# Designing a minibinder against RidA

The target was the bacterial enamine deaminase RidA.

Target sequence: MEHSRQTVSSGSPLEPRIGFSRAVRKGAHVVVAGTAPIGDDGNTVGQDDVHAQTVRCLDVAESALKAAGASLQDVVRTRVMLTDVSRWREAAQAHGERFASVRPAATFVEVSRFIDPDWLVEVEIDAIVDQAGEP

Starting binder sequence: GVTVADAVDEIIDAIREAFRSEDPEGVVFRRLKYKEKNGLKLDLMVAAFREEDGKLLSITVVAKYTDDNGKTYDITVKAKSEDDIEYEVR

Modelled complex:
Amino acid sequence: MEHSRQTVSSGSPLEPRIGFSRAVRKGAHVVVAGTAPIGDDGNTVGQDDVHAQTVRCLDVAESALKAAGASLQDVVRTRVMLTDVSRWREAAQAHGERFASVRPAATFVEVSRFIDPDWLVEVEIDAIVDQAGEP
Amino acid sequence: GVTVADAVDEIIDAIREAFRSEDPEGVVFRRLKYKEKNGLKLDLMVAAFREEDGKLLSITVVAKYTDDNGKTYDITVKAKSEDDIEYEVR
Repeated sequence: MEHSRQTVSSGSPLEPRIGFSRAVRKGAHVVVAGTAPIGDDGNTVGQDDVHAQTVRCLDVAESALKAAGASLQDVVRTRVMLTDVSRWREAAQAHGERFASVRPAATFVEVSRFIDPDWLVEVEIDAIVDQAGEP
Repeated sequence: GVTVADAVDEIIDAIREAFRSEDPEGVVFRRLKYKEKNGLKLDLMVAAFREEDGKLLSITVVAKYTDDNGKTYDITVKAKSEDDIEYEVR
């Protein structure tokens, strides 16, 4: 089905309530929703630690990509949103560790705040899978 | 017993129930979250592949299982039906 659509869920009750998915794949395209550094226990990973928070965001996004049949090698765009862009190098270090060979089109930008004041960073990811196939 | 094997078995059982449900993703999360109190802790994503009309074609569960020693396992279970289930553990 060329018009078939895959949604990825992380189990949040907000997904059905406000109408969003962790990631969506349609054909070759996978987009990962803005991903906050939320740990398995629901608490923020890496309090006051931009690098650790970015690592957690990327780990979650990678799991969502895998569930959609993609991988980090398919990533073409990243958006790293920070509440304090003067700390961008901490986030960029985590980004570089993950994407050194892939080198996606990247944006680092300041936002005024996230839903939870403990979150210093969120990450959005776009991927394009080279071989269209069933997810 | 083999705890990662238990995780795979529980994921497969959850997927089988999901194919019989109007809320497949919900069933997987609720069933596996219930098992957390028995020591089965999973960090998981559930992907559902659907036709435009919403008909479920397949389910993929990607899970990370951490045992009591802190060793992690990556589990992928893909199912096109209750009877067509494949898995991989790394």

All structures, and all gains, losses and ties in binding, were computed rather than measured.

## The binder's first strand and its neighbours

Carrying F29Q and F49M, the first candidate was probably a weaker binder than the starting design, which served as the baseline. Binder F29 had rested against target S9, S10 and G11, and binder F49 against target S4, R5, Q6 and P135. Losing two aromatic rings may have reduced packing, but the candidate could not be placed reliably on the target.

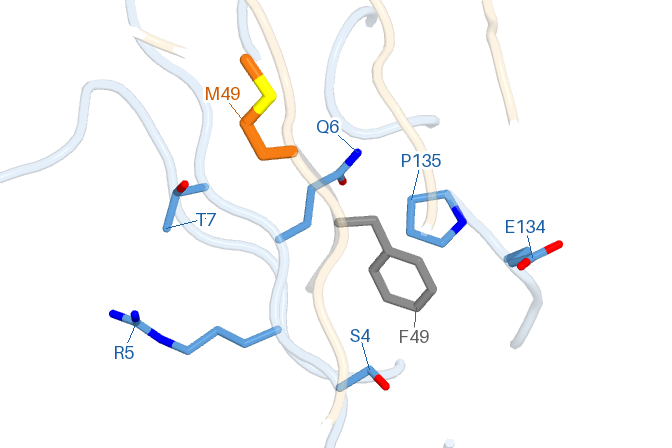
F49M overlaid on the earlier pose near target S4, R5, Q6 and P135, with the old side chain gray, the new one orange and target residues blue. Each close-up shows one of several predicted models, with close polar atoms joined by dashes; some don't hold up in repeat predictions, and the text doesn't count them.

The pair A48I and E52R merited a look, because it greatly impaired predicted binding. Binder A48 had shared a backbone hydrogen bond with target T7, while binder E52 only grazed target H3. A bulkier residue at 48 may have disturbed the strand pairing, though no dependable model of the complex emerged.

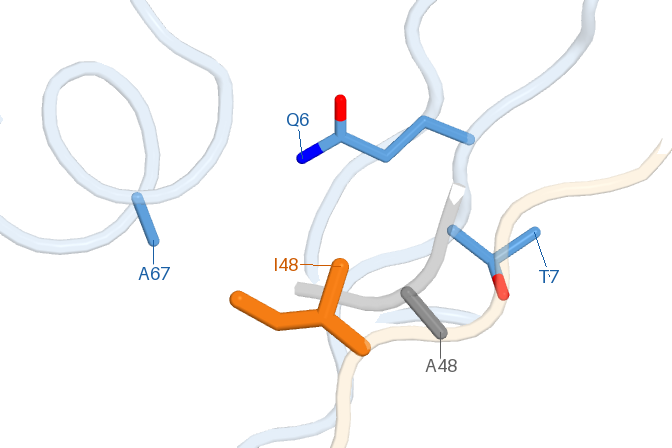
A48I beside target Q6, T7 and A67.

Following A47T, R50H and V62Q, the binder was predicted to bind far more weakly. Binder A47 had contacted target Q6, V8 and A67, binder V62 had met target K66 and A67, and binder R50 had paired with the backbone of target R5. The new pose was uncertain, but polar groups plausibly suited the surface around target A67 poorly.

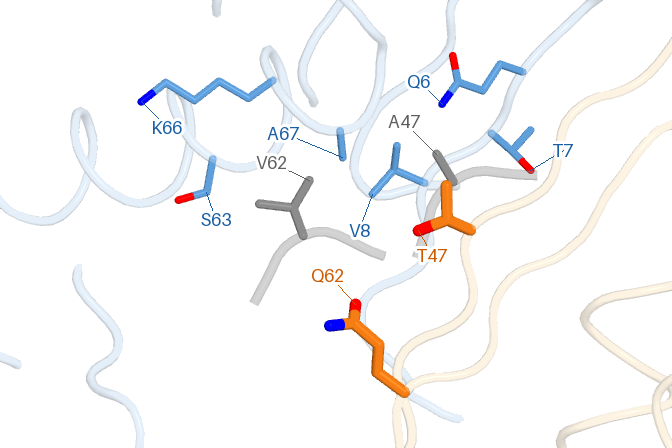
A47T and V62Q near target Q6, V8, K66 and A67.

Placed in the baseline, A48F and E52I seemed unfavorable to modelled binding. With no trustworthy pose, the fate of the backbone bond to target T7 was unknown. Crowding at binder position 48 was again a possible cause.

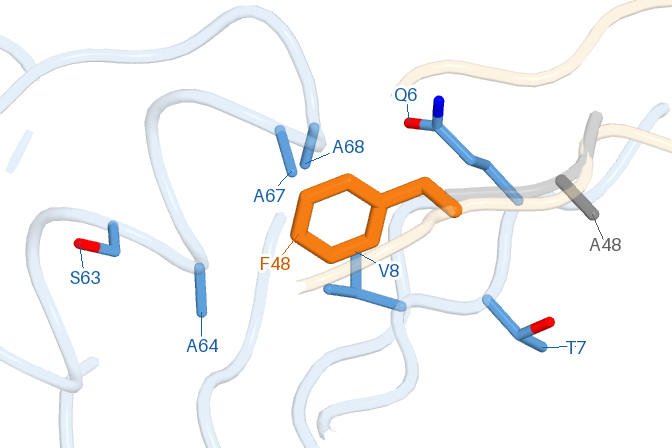
A48F overlaid on the earlier pose near target Q6, T7, V8 and A67.

Given M45L and V62L, the binder was expected to bind worse. Binder M45 had reached target V8, S10, R22, V60, S63 and A64, and branched leucine may have fitted that surface less well than flexible methionine. The candidate's position was unresolved, and extra bulk at binder position 62 could also have mattered.

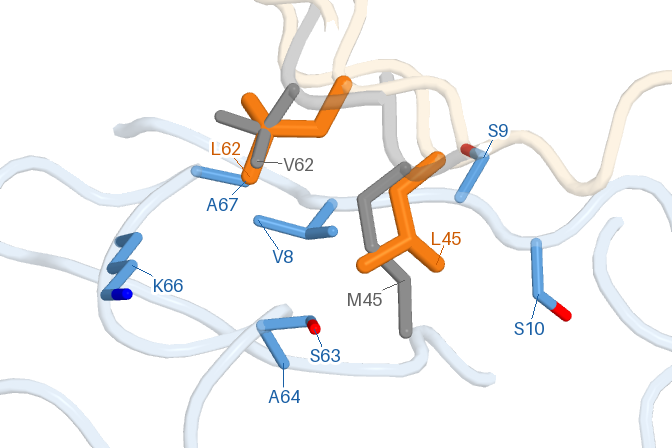
M45L and V62L near target V8, S10, S63, K66 and A67.

## Between the target's strand and helix

The changes D43N, V46I and E51Y were flagged for a large predicted affinity gain. Binder D43 had formed a salt bridge with target R56 but lay near the like charge of target D40. Neutral N43 made a hydrogen bond involving the backbone with target R56, presumably without that repulsion. Binder I46 packed against target S10, S63 and A64, whereas V46 had paired with the backbone of target S9. Binder position 51 traded packing on target M1 for a faint contact with R5.

The pose also shifted: binder K33 bonded to target S10 and D40, binder L42 met target D40, and binder M45 left target V8, S10 and R22. No single change could be credited, and all three entered the new baseline.

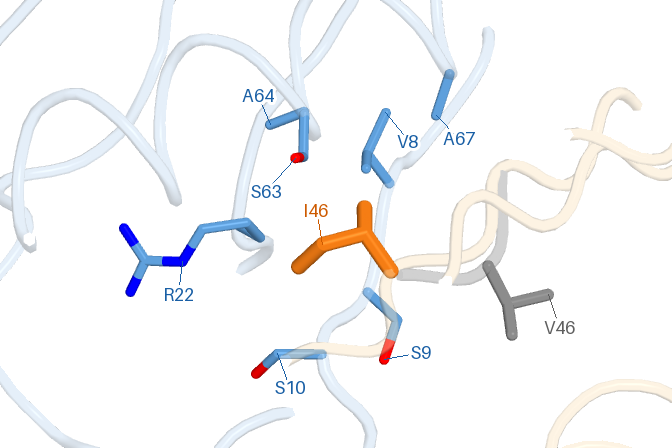
V46I near target S10, S63 and A64, with the old binder overlaid on the new pose.

Carrying L32N and I46V, the next candidate was predicted to be a stronger binder, and it became the baseline. The restored valine lay against target V8, S10 and S63, while binder position 32 had no lasting target contact before or after. Binder E25 gained a hydrogen bond to target S9, despite approaching the like charge of target E15. Isoleucine was evidently dispensable, although the two changes were not separated.

In this baseline, binder A47 and F49 made the backbone bonds to target S9 and T7 that binder V46 and A48 had made at the start. The side chains at 46 and 48 now faced the target's strand and helix.

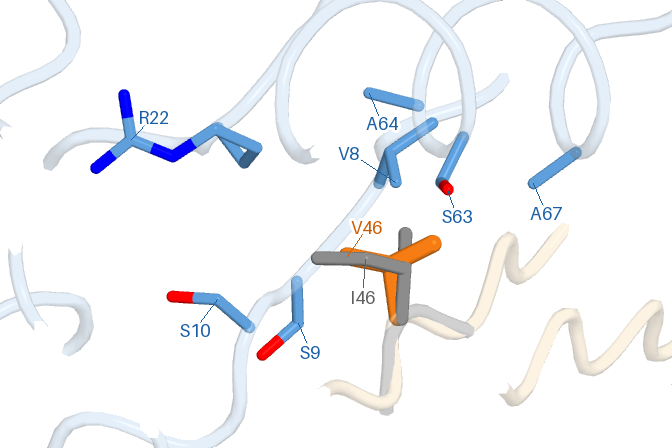
I46V beside target V8, S10 and S63.

N43D with A48E deserved attention, because it sharply impaired computed binding. Binder D43 kept the bond to target R56 but brought back a negative charge. Binder A48 had touched target Q6 and A67; E48 added a hydrogen bond to Q6 and contact with target V8. That bond may not have repaid the cost of placing a carboxylate against nonpolar residues.

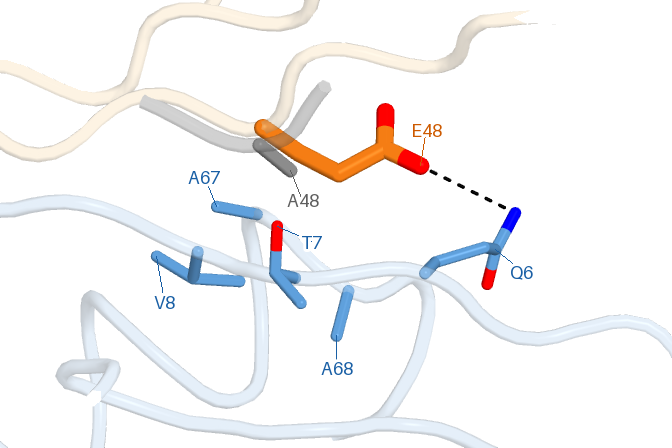
A48E among target Q6, V8 and A67.

Following K37E, L44F and F49R, modelled binding was much weaker. Binder L44 had lain along target R56, D59 and V60, but in the shifted pose F44 merely brushed target S10. Binder R49 gave up backbone pairing with target T7 for hydrogen bonds to S4 and Q6, close to the positive target R25. Binder position 37 made no steady contact, so the lost helix packing and strand pairing were likelier causes.

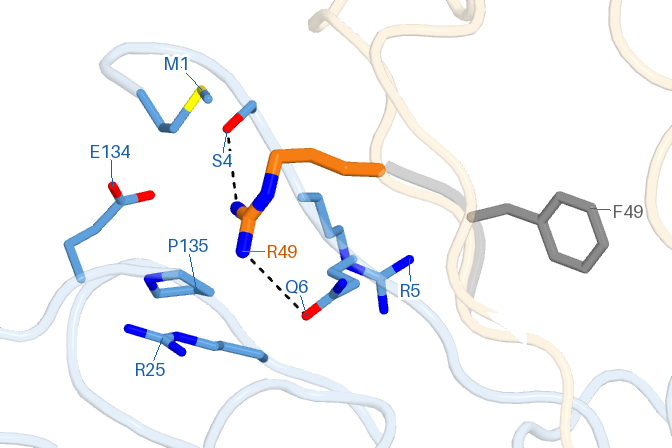
F49R near target S4, Q6 and R25, with the old binder overlaid on the new pose.

Together, L44F, A48E and F49R appeared highly unfavorable to predicted binding. The binder adopted a different pose, with F44 on target A67, E48 on target S4 and Q6, and R49 paired with target R5 instead of T7. These contacts apparently did not replace those of the baseline.

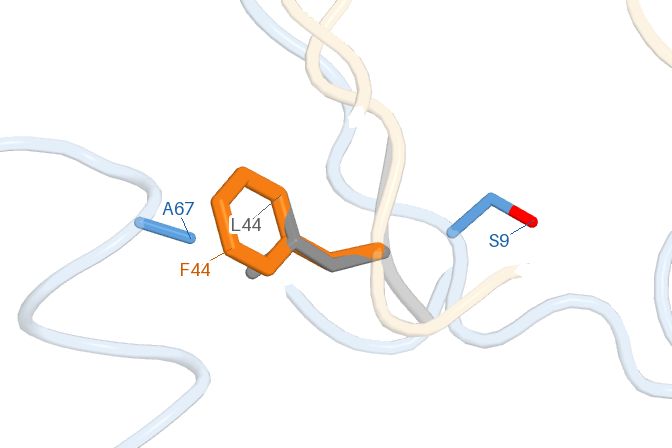
L44F near target S9 and A67, with the old binder overlaid on the new pose.

Given A48E, F49R and E52D, the binder was expected to bind far worse. The pose was again different: binder position 48 left target A67, and binder R49 paired with target R5. Binder position 52, formerly just touching target S4, bonded to the backbone of target M1 but sat near the like charge of target E2.

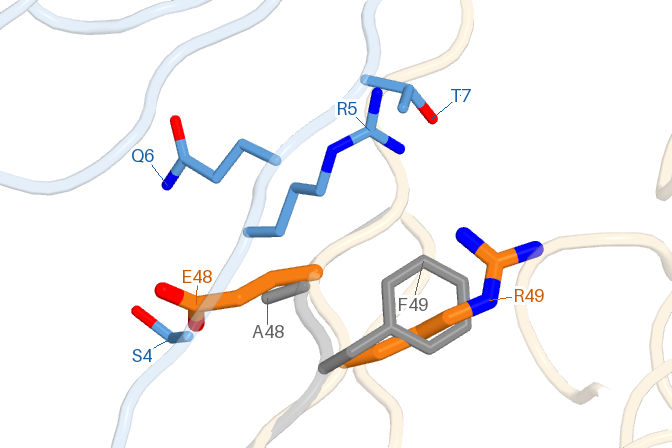
A48E and F49R near target S4, R5, Q6 and T7, with the old binder overlaid on the new pose.

F49D, R50L and E52T were flagged for a large computed affinity loss. As the pose shifted, binder D49 lay against target Q6 without the backbone bond to T7. Binder position 50 lost its packing on target Q6, and position 52 its light touch on target S4, suggesting that this end of the strand had loosened.

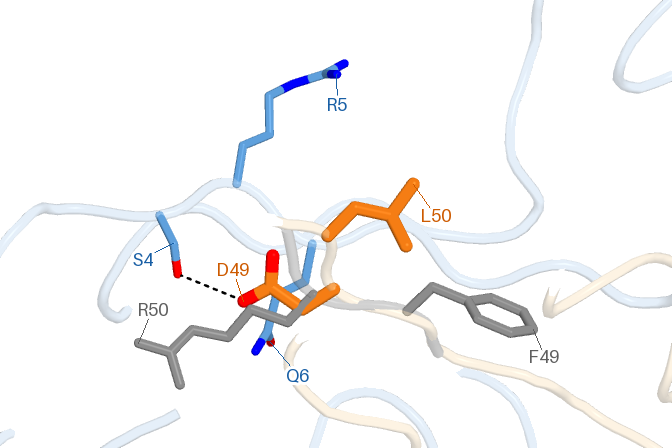
F49D and R50L near target S4, R5 and Q6, with the old binder overlaid on the new pose.

## The target's S10–G11 loop and surrounding surfaces

Carrying F29E, F49R and V62L, the candidate was predicted to be weaker than the baseline. This time binder R49 kept the pairing with target T7, and L62 retained valine's contacts with target S63, K66 and A67. Binder E29 hydrogen-bonded to target S9 but packed only on G11, where phenylalanine had covered S9 through G11. The reduced coverage may have contributed.

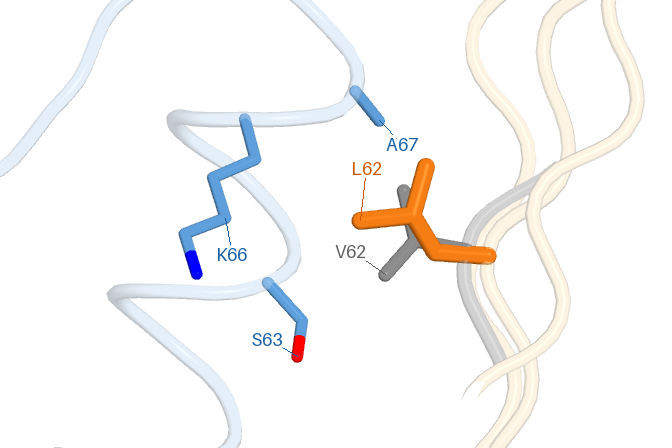
V62L against target S63, K66 and A67.

E36K with A48E was worth examining, because it severely impaired modelled binding. Binder loop position 36 had no stable target contact in either form, while E48 again pressed against target Q6, V8 and A67. This supported the inference that alanine's site tolerated a larger, charged group poorly.

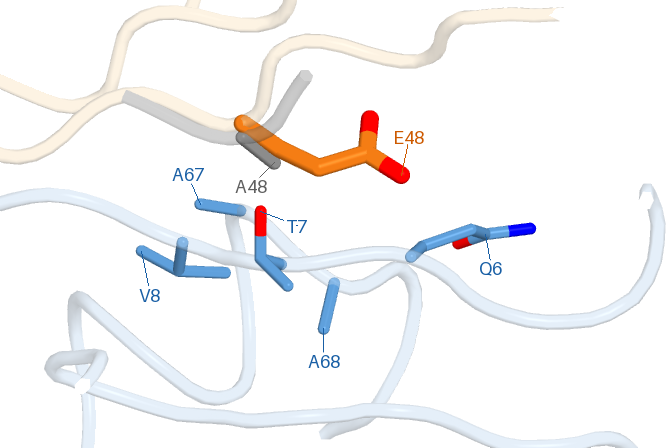
A48E beside target Q6, V8, A67 and A68.

Following F29G, L42I and K64P, predicted binding was far weaker. Glycine removed the ring that had covered target S9 through G11, and isoleucine reshaped a side chain that had touched target D40. Proline, which lacks a backbone hydrogen bond donor, may have disrupted the binder's second strand. No reliable pose was available to distinguish these effects.

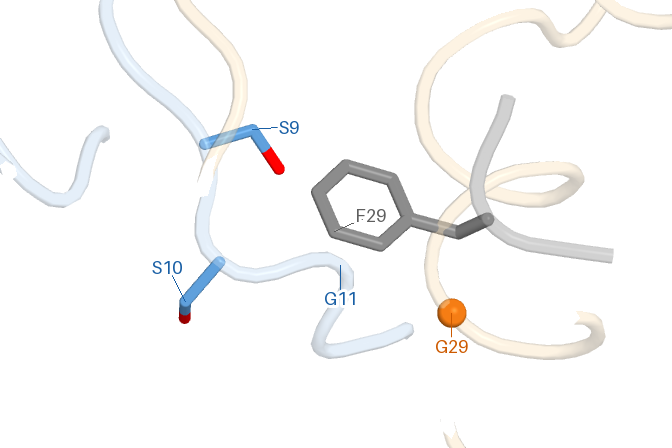
F29G beside target S9, S10 and G11.

In the baseline, K35H, L42Y and A47F seemed strongly unfavorable to computed binding. Binder Y42 only skimmed target D40, where leucine had packed, and binder E25 lost its hold on target S9. Binder F47 kept the backbone bond to S9, and position 35 still lacked steady contact. These modest differences did not clearly explain so large a loss.

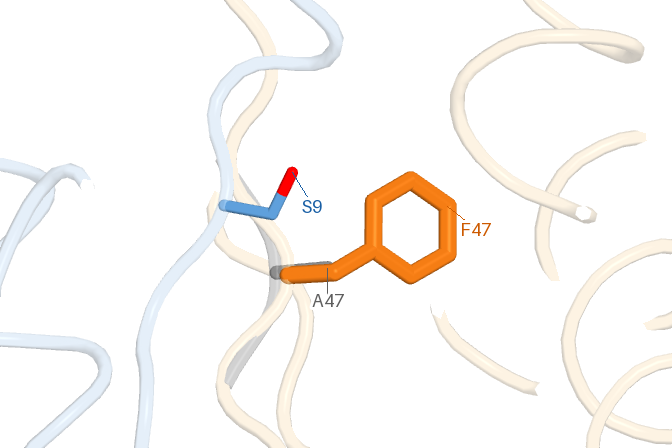
A47F beside target S9.

Given L44A, A48L and E88K, the binder was expected to bind much worse. Binder A44 lost leucine's packing along target R56, D59 and V60, while position 88 had no regular target contact. Binder L48 added contacts with target V8 and A68, but these may have reflected crowding more than a better fit.

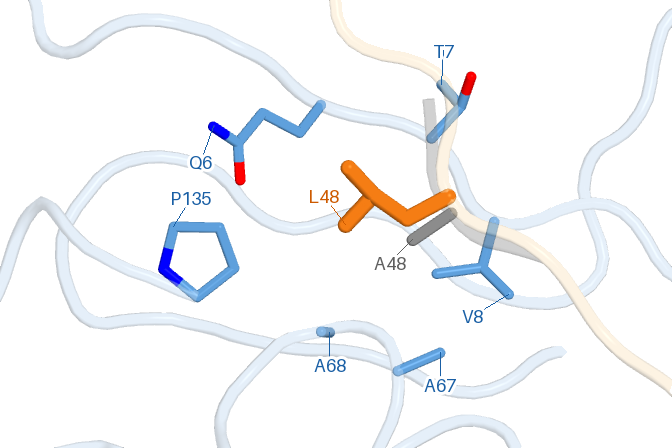
A48L among target Q6, V8, A67 and A68.

E25T and N43W were flagged as making little difference to predicted affinity, and the baseline was kept. Binder T25 lost the hydrogen bond to target S9, while W43 retained the bond to target R56 and added packing on D59. Either both changes mattered little or their effects cancelled.

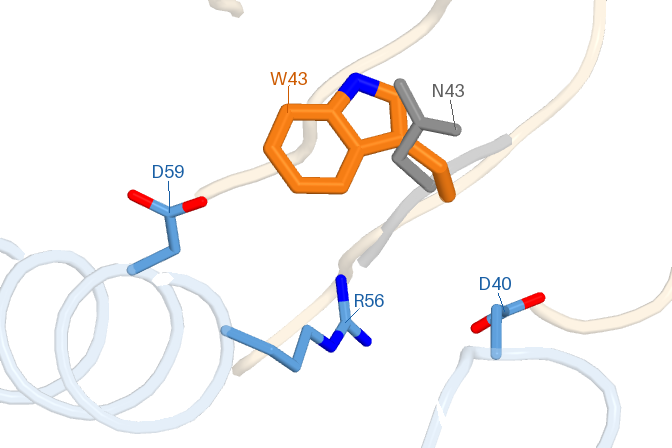
N43W near target D40, R56 and D59.

## What the target wants from a binder

The best design was the seventh candidate, predicted to bind far better than the start. It carried L32N, D43N and E51Y, with position 46 returned to valine.

Final binder sequence: GVTVADAVDEIIDAIREAFRSEDPEGVVFRRNKYKEKNGLKLNLMVAAFRYEDGKLLSITVVAKYTDDNGKTYDITVKAKSEDDIEYEVR

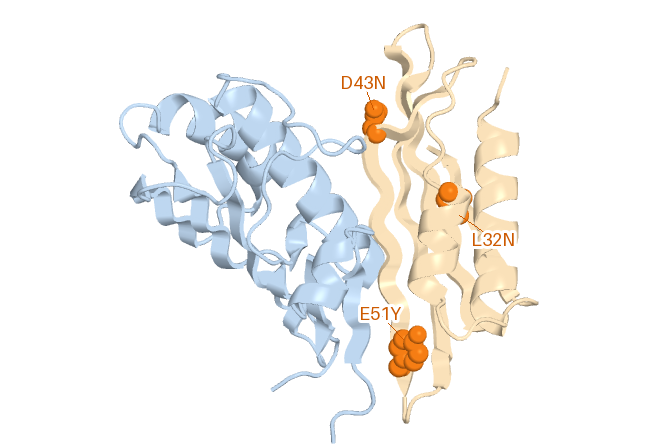
The final complex, with the target pale blue, the binder pale orange and side chains that differ from the start as orange spheres.

The predictions favored a binder strand paired through positions 47 and 49 with target S9 and T7, with nonpolar side chains facing the target's helix: leucine at 44, valine at 46 and a small alanine at 48. Around these, they favored phenylalanine at binder positions 29 and 49, leucine at 42 against target D40, valine at 62 against target K66 and A67, and an uncharged residue at 43 near target D40 and R56.

They disfavored candidates with bulk or charge at binder position 48, charge at 49, a much larger or smaller residue at 44, or no ring at 29. Because every candidate combined changes, these preferences for individual positions remained inferences.